# Substitutions in an antibody Fv against beta-L-arabinobiosidase

The target was beta-L-arabinobiosidase (hypBA2) from Bifidobacterium longum subsp. longum: TNVDSASKSTTNVAKDADVTGTTYAEKDTNYPAKNAVDGKTVMESFWGTKGSENKTDTLNIKFKDGKQKIDDIRLYFYQSSSSQTISGYAEPANYKLEYQKDDGTWAPIADQVRTPNYAGANYNRIQFTPVETTTIRVTFTPQAGMAVGVKEIEAYNT

The starting Fv, numbered sequentially along each chain, was: VH: QVQLVQSGAEVKKPGASVKVSCKAFGYTFTGHYLHWVRQAPGQGLEWVGWINPNSGDTNYAQKFQGRVTMTRDTSISTAYMELSRLRSDDTAVYYCARVRWGYDAFDIWGQGTMVTVSS VL: DIQMTQSPSSVSASVGDRVTIACRASQSISSWLNWYQQRPGKAPQLLIYAASSLQSGVPSRFSGSGSGTDFTLTINSLQPEDFATYYCQQSYYTPWTFGGGTKLEIK

Predicted starting complex, target first:
Amino acid sequence: TNVDSASKSTTNVAKDADVTGTTYAEKDTNYPAKNAVDGKTVMESFWGTKGSENKTDTLNIKFKDGKQKIDDIRLYFYQSSSSQTISGYAEPANYKLEYQKDDGTWAPIADQVRTPNYAGANYNRIQFTPVETTTIRVTFTPQAGMAVGVKEIEAYNT
Amino acid sequence: QVQLVQSGAEVKKPGASVKVSCKAFGYTFTGHYLHWVRQAPGQGLEWVGWINPNSGDTNYAQKFQGRVTMTRDTSISTAYMELSRLRSDDTAVYYCARVRWGYDAFDIWGQGTMVTVSS
Amino acid sequence: DIQMTQSPSSVSASVGDRVTIACRASQSISSWLNWYQQRPGKAPQLLIYAASSLQSGVPSRFSGSGSGTDFTLTINSLQPEDFATYYCQQSYYTPWTFGGGTKLEIK
Repeated sequence: TNVDSASKSTTNVAKDADVTGTTYAEKDTNYPAKNAVDGKTVMESFWGTKGSENKTDTLNIKFKDGKQKIDDIRLYFYQSSSSQTISGYAEPANYKLEYQKDDGTWAPIADQVRTPNYAGANYNRIQFTPVETTTIRVTFTPQAGMAVGVKEIEAYNT
Repeated sequence: QVQLVQSGAEVKKPGASVKVSCKAFGYTFTGHYLHWVRQAPGQGLEWVGWINPNSGDTNYAQKFQGRVTMTRDTSISTAYMELSRLRSDDTAVYYCARVRWGYDAFDIWGQGTMVTVSS
Repeated sequence: DIQMTQSPSSVSASVGDRVTIACRASQSISSWLNWYQQRPGKAPQLLIYAASSLQSGVPSRFSGSGSGTDFTLTINSLQPEDFATYYCQQSYYTPWTFGGGTKLEIK
């Protein structure tokens, strides 16, 4: 049988995505956006916004294989600990998920179930009514006095 | 039934403070941000700020910075908004409203609390 | 801050009419635009979120459209219970701001 090679539960379509369009990009940070799509959820590999003067920063994820059907996004945040030299990071106060429609405009991903409801310190799962898109973006509002670190963003068709 | 129930109307003099309460029923209080929105008589709606009931973190509109304090008591599922140094133009109905994650809209509103500031 | 300009400020219409209400943002807010209905003496109630998504329990005669800076609320086949004031609101970033409202009167 044709077991879809992009099995819903096992294929992360965001891995190695084109992150062009991300604000506070690689030249502005020691923790570039590509770290959020490299397939690593460990603390040493994250996109970091420390030093950004933007009110929000947006991570842009263009899937390497073009248009994908997705219904499940996973976000992994970096959080500084008291014993680390990398300071000033905490989960965002808010994050907004959008997908790009065929006409190039952006729409919120609707009907989300978030686990947890707040941005969790590490792992966050967002399930939603499937969308078909080439590109997603996530806009982060940091907590006061903090920056946002994204260890990984994953996208699935489950 | 999911609802937000607010404290009763208040009459205050200029320079005083007011503290409005908002008690949540029927949902996990710490699972959603609460916002405060006010409406002067015959006027439109104005955003005051939000509180994260889980962490206690807040964000206030610039015009209220230094005069508003939002707090909560998670043991009784209640949020509070205190506004100090009241002026006559603070006369308004004050609403609390729940935000649903994902689409950032006010899906549940309290009934409103009229605060009248008169000399 | 993002200013929301709503027009018209009031409108009178007959039962069965189609009414449109416009809302314009001073800068792009993508599709982070909500619509609320407020009946006299009552708290606002959510009608439309994310520019075009209908809140649960809201009649299908209500619809929303637009993205970027220009948005509309449409009421098809106006009913007597639709007498109310309607507000648009952006939730793109803080401070969240509202349009000035549109009072709809039913003849």

All structures and changes in binding described here came from prediction, not measurement.

(1) The first mutant combined heavy p.His32Tyr in CDR-H1 with light p.Trp32Tyr in CDR-L1 and was predicted to destabilize the complex relative to the starting template. Heavy Tyr32 only grazed target Asn117, where histidine had made no steady contact. Light Tyr32 still lay against target Lys96, Glu98 and Pro108 but lacked the tryptophan's hydrogen bond to Glu98. That loss may have outweighed the small gain, and the template was retained.

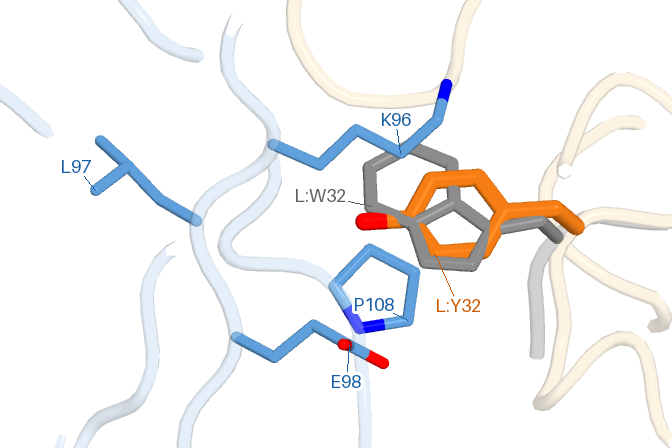
Light p.Trp32Tyr is shown with the old side chain in gray, the new one in orange, and target Lys96, Leu97, Glu98 and Pro108 in blue. These views use one predicted model apiece and draw its polar contacts as dashes; the text counts only contacts that most of the models share.

(2) Light p.Trp32Tyr was next paired with light p.Tyr92Trp in CDR-L3, and predicted affinity increased. Light Tyr92 had merely brushed target Lys96, whereas Trp92 packed against Lys96, Glu98 and Thr139. The larger ring plausibly covered these strand residues well enough to offset the hydrogen bond again lost at light position 32. Elsewhere, heavy Arg100 gained a salt bridge to target Asp111, and heavy Trp101 lost its bond to the target Asn117 backbone. This mutant became the template.

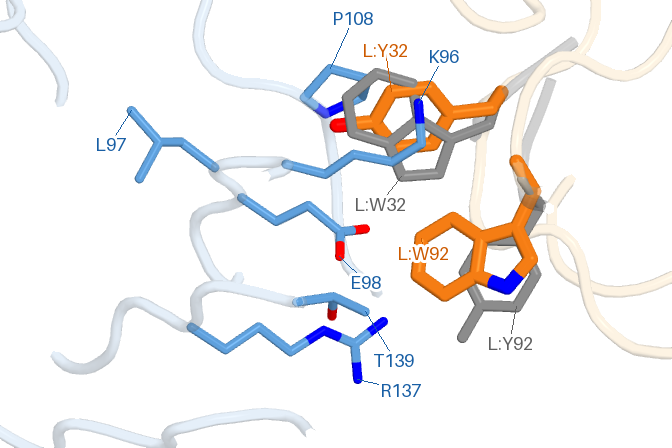
Light p.Trp32Tyr and p.Tyr92Trp are shown with target Lys96, Glu98, Pro108 and Thr139.

(3) Heavy p.Asn54Asp in CDR-H2, together with the reversion light p.Trp92Tyr, was predicted to be severely damaging. Heavy Asn54 had no steady contact in the template, while light Trp92 had covered target Lys96, Glu98 and Thr139. The mutant could not be placed reliably on the target, so its contacts were unknown, and it was discarded.

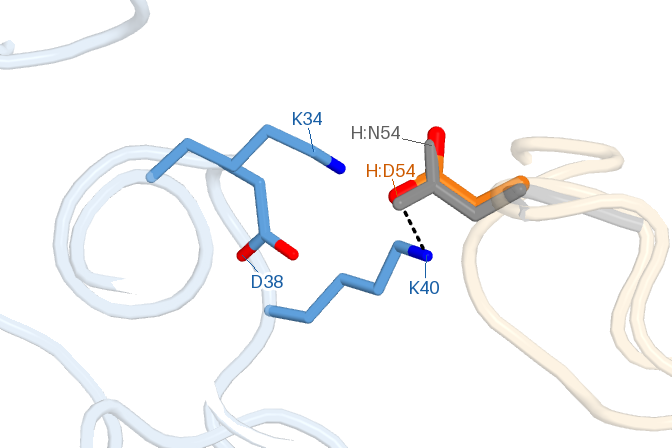
Heavy p.Asn54Asp is shown near target Lys34, Asp38 and Lys40, with the old binder laid onto the new pose.

(4) Light p.Ser30Asn in CDR-L1 with light p.Trp92Tyr was expected to reduce affinity sharply. The substitutions replaced both a serine that hydrogen-bonded to target Glu98 and the tryptophan resting on that same residue. No trustworthy binding mode emerged, and the template stood.

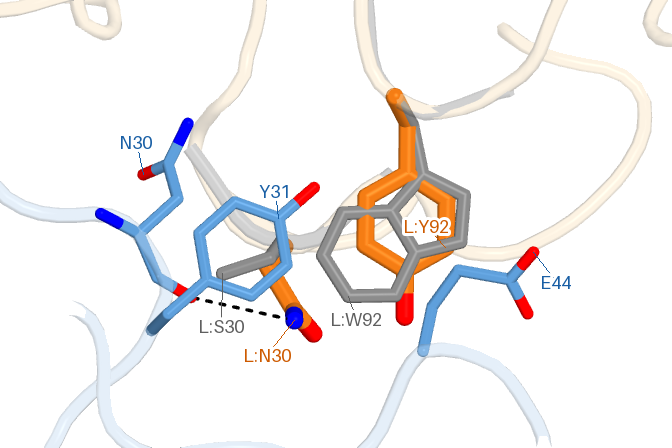
Light p.Ser30Asn and p.Trp92Tyr are shown near target Asn30, Tyr31 and Glu44, with the old binder superposed on the new pose.

(5) With heavy p.Asn52Asp in CDR-H2 and light p.Trp92Tyr, predicted affinity decreased steeply. Heavy Asn52 had sat at the edge of target Tyr118, where a charge might be unwelcome, but the new pose was too uncertain to test that idea. Neither substitution was kept.

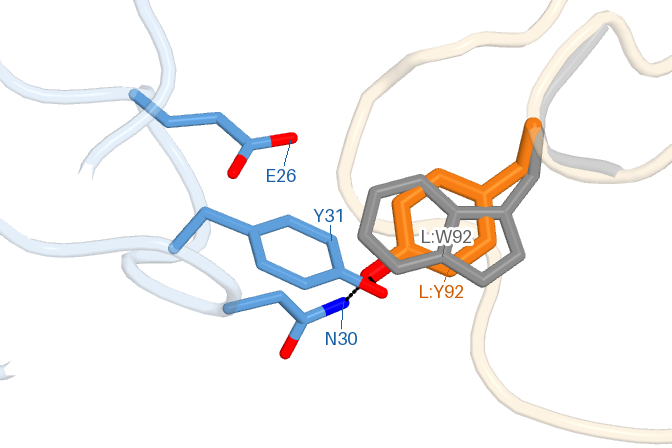
Light p.Trp92Tyr is shown near target Glu26, Asn30 and Tyr31, with the old binder overlaid on the new pose.

(6) Light p.Ala50Asp in CDR-L2 plus light p.Trp92Tyr was predicted to destabilize the complex greatly. Light Ala50 had rested on target Pro108, a nonpolar ring ill suited to a carboxylate. This mutant also lacked a reliable pose and was dropped. The reversion shared by mutants 3 to 6 suggested that light Trp92 mattered in this template, although it was never tested alone, and mutant 1 had held a pose with tyrosine at both light positions 32 and 92.

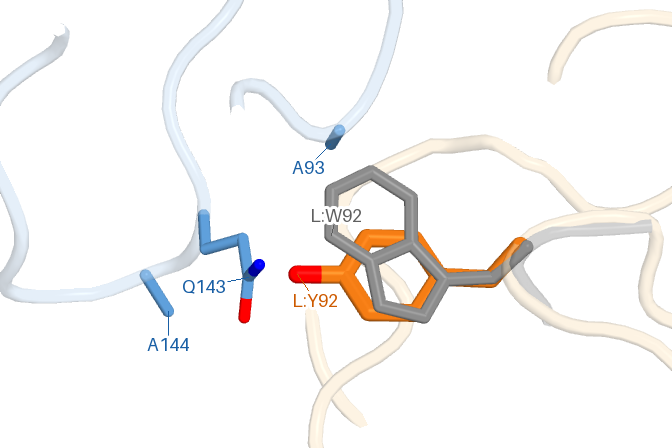
Light p.Trp92Tyr is shown near target Ala93, Gln143 and Ala144, with the old binder laid onto the new pose.

(7) Heavy p.His32Tyr joined heavy p.Arg100Trp and p.Trp101His in CDR-H3, and the combination was expected to enhance affinity. Heavy Tyr32 now packed against target Asn117 and hydrogen-bonded to it. Heavy His101 contacted target Asn117 and Tyr118, where tryptophan had contacted Arg114 and Asn117, and the heavy Thr30 backbone gained a bond to Tyr118. Heavy Trp100 found no steady partner, so the salt bridge to target Asp111 disappeared, as did the bond from light Ser31 to the target Trp106 backbone. A closer fit around target Asn117 and Tyr118 probably repaid these losses, though no single substitution could be credited. All three entered the template.

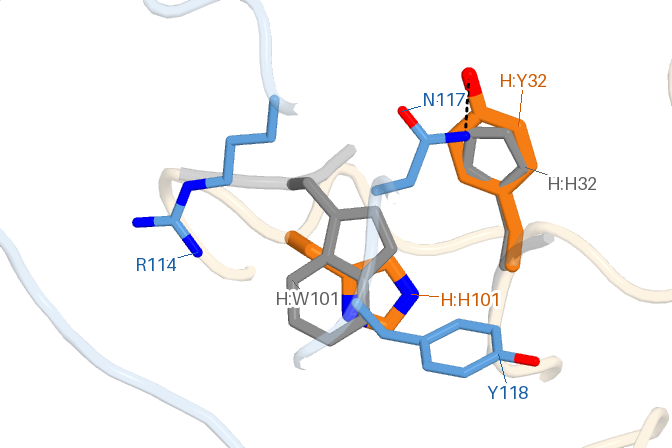
Heavy p.Trp101His and p.His32Tyr are shown with target Arg114, Asn117 and Tyr118, the old binder superposed on the new pose.

(8) Heavy p.Gly102Ala in CDR-H3 was predicted to be tolerated, with little net change. The added methyl group turned glancing contact with target Gln112 and Arg114 into packing, perhaps over too small an area to matter. The template kept glycine.

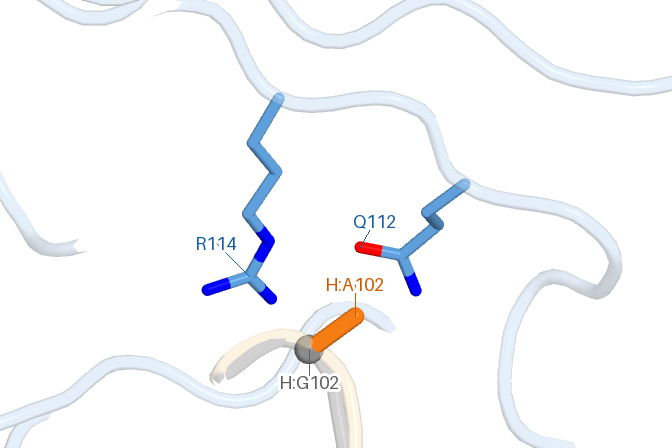
Heavy p.Gly102Ala is shown with target Gln112 and Arg114.

(9) Heavy p.Tyr103Gln in CDR-H3 left predicted affinity about the same. Tyrosine had hydrogen-bonded to the backbone of target Asp111 and Gln112, whereas glutamine only skimmed that loop. A new bond from light Tyr32 to the target Leu97 backbone may have compensated. The substitution was not adopted.

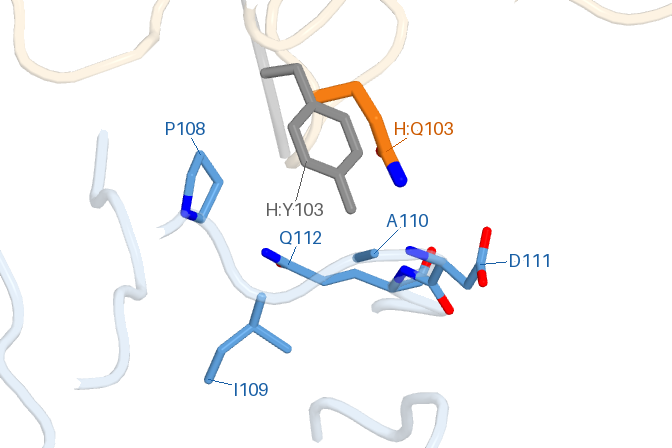
Heavy p.Tyr103Gln is shown with target Pro108 through Gln112.

(10) Heavy p.Gly102Ala with light p.Thr94Tyr in CDR-L3 was predicted to be roughly neutral. Light Thr94 had scarcely reached target Lys55, while Tyr94 hydrogen-bonded to target Asn94 and lay against Thr141. Heavy Ala102 packed against target Gln112. These added contacts did not explain the lack of improvement, and the template was unchanged.

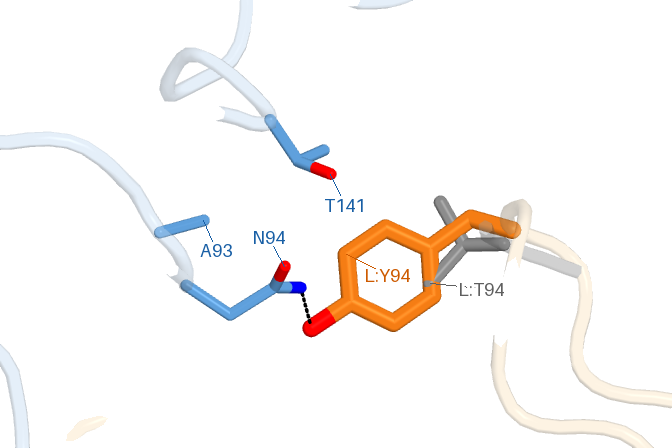
Light p.Thr94Tyr is shown with target Ala93, Asn94 and Thr141.

(11) A mutant carrying heavy p.Trp100Tyr, heavy p.His101Trp and, in CDR-L3, light p.Trp96Tyr was expected to reduce affinity. Heavy Tyr100 gained a hydrogen bond to the target Gln112 backbone, light Tyr96 gained one to target Asn94, and heavy Trp101 kept histidine's partners. However, heavy Thr30, Tyr32 and Tyr33 lost contacts with target Asn117 and Tyr118, even as heavy Asn54 engaged Tyr118, and heavy Asp57 approached the like-charged target Glu91. The loosened CDR-H1 and this repulsion may have outweighed the gains. The mutant was set aside.

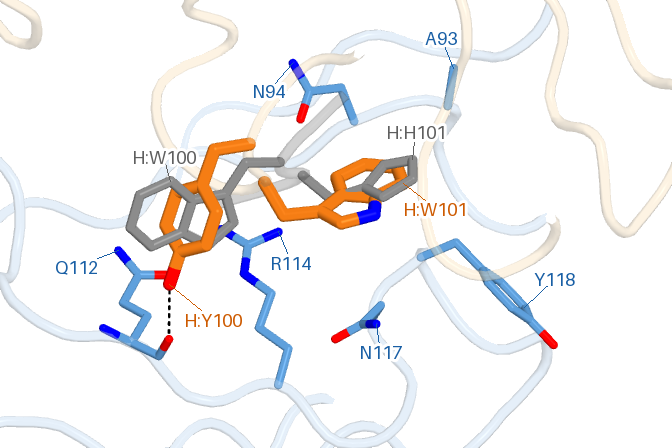
Heavy p.His101Trp and p.Trp100Tyr are shown with target Gln112, Arg114, Asn117 and Tyr118.

(12) Heavy p.Gly102Ala, light p.Tyr93Thr and light p.Thr94Tyr together were predicted to stabilize the complex. In CDR-L3, light Thr93 kept tyrosine's contact with target Lys55 but gave up Thr56. Light Tyr94 again reached target Asn94 and Thr141, and its backbone now hydrogen-bonded to Lys55, while heavy Ala102 met target Gln112. Only light p.Tyr93Thr separated this design from mutant 10, so in this setting the smaller side chain may have let the loop settle closer. The mutant became the template.

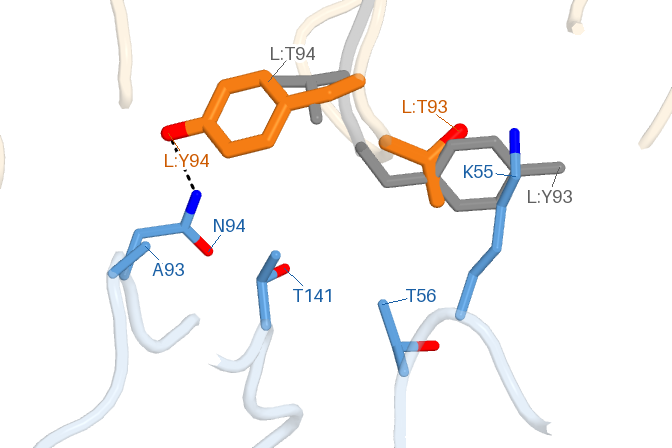
Light p.Tyr93Thr and p.Thr94Tyr are shown with target Lys55, Thr56, Asn94 and Thr141.

(13) Heavy p.Tyr103Lys was predicted to be damaging. Tyrosine had packed against target Gln112 and bonded to the backbone of Ile109, Asp111 and Gln112, while lysine made no lasting contact. Light Asp1 and Thr93 also lost hold of target Lys55. Since glutamine had been tolerated in an earlier template, the cost may have reflected the added charge or tyrosine's larger role in this one. Tyrosine stayed.

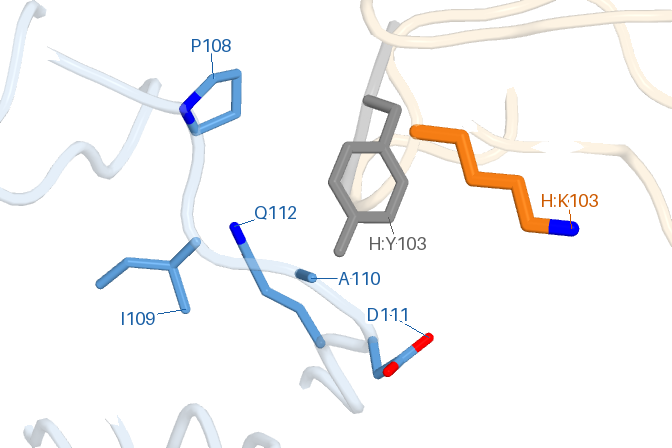
Heavy p.Tyr103Lys is shown with target Pro108 through Gln112.

(14) With light p.Tyr32Glu and p.Thr93Glu, predicted affinity decreased. The glutamates formed salt bridges with target Lys96 and Lys55, respectively, but light position 32 no longer covered target Glu98 and Pro108. The pose shifted, giving CDR-H3 new hydrogen bonds while breaking those from heavy Thr30 and Gly31 to target Tyr118 and Asn117. Charge pairing apparently could not replace the aromatic packing and the earlier fit, and the template was kept.

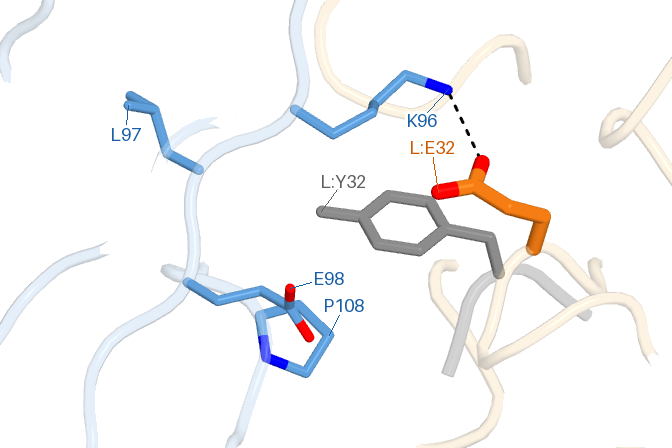
Light p.Tyr32Glu is shown with target Lys96, Leu97, Glu98 and Pro108.

The best design was mutant 12, which had a confidently modelled interface and far higher predicted affinity than the start: VH: QVQLVQSGAEVKKPGASVKVSCKAFGYTFTGYYLHWVRQAPGQGLEWVGWINPNSGDTNYAQKFQGRVTMTRDTSISTAYMELSRLRSDDTAVYYCARVWHAYDAFDIWGQGTMVTVSS VL: DIQMTQSPSSVSASVGDRVTIACRASQSISSYLNWYQQRPGKAPQLLIYAASSLQSGVPSRFSGSGSGTDFTLTINSLQPEDFATYYCQQSWTYPWTFGGGTKLEIK

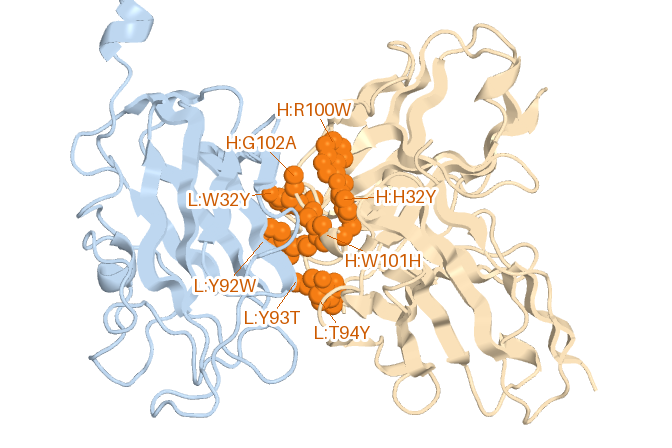
The final complex is shown with the target in pale blue, the binder in pale orange and the side chains that differ from the start as orange spheres.

Overall, the predictions favored aromatic cover of target Lys96, Glu98, Pro108 and Thr139 by light Tyr32 and Trp92. Around these rings, heavy Asp104 paired with target Lys96, light Ser30 bonded to Glu98, and the small light Ala50 met Pro108. At target Asn117 and Tyr118, they favored heavy Tyr32, Tyr33 and His101 alongside backbone bonds from CDR-H1. A compact light Thr93 beside Tyr94 suited target Lys55, Asn94 and Thr141, and heavy position 103 accepted a neutral polar side chain. They disfavored lysine at that position, paired glutamates at light positions 32 and 93, and combinations that removed light Trp92 or loosened CDR-H1, even where the latter brought new hydrogen bonds or salt bridges.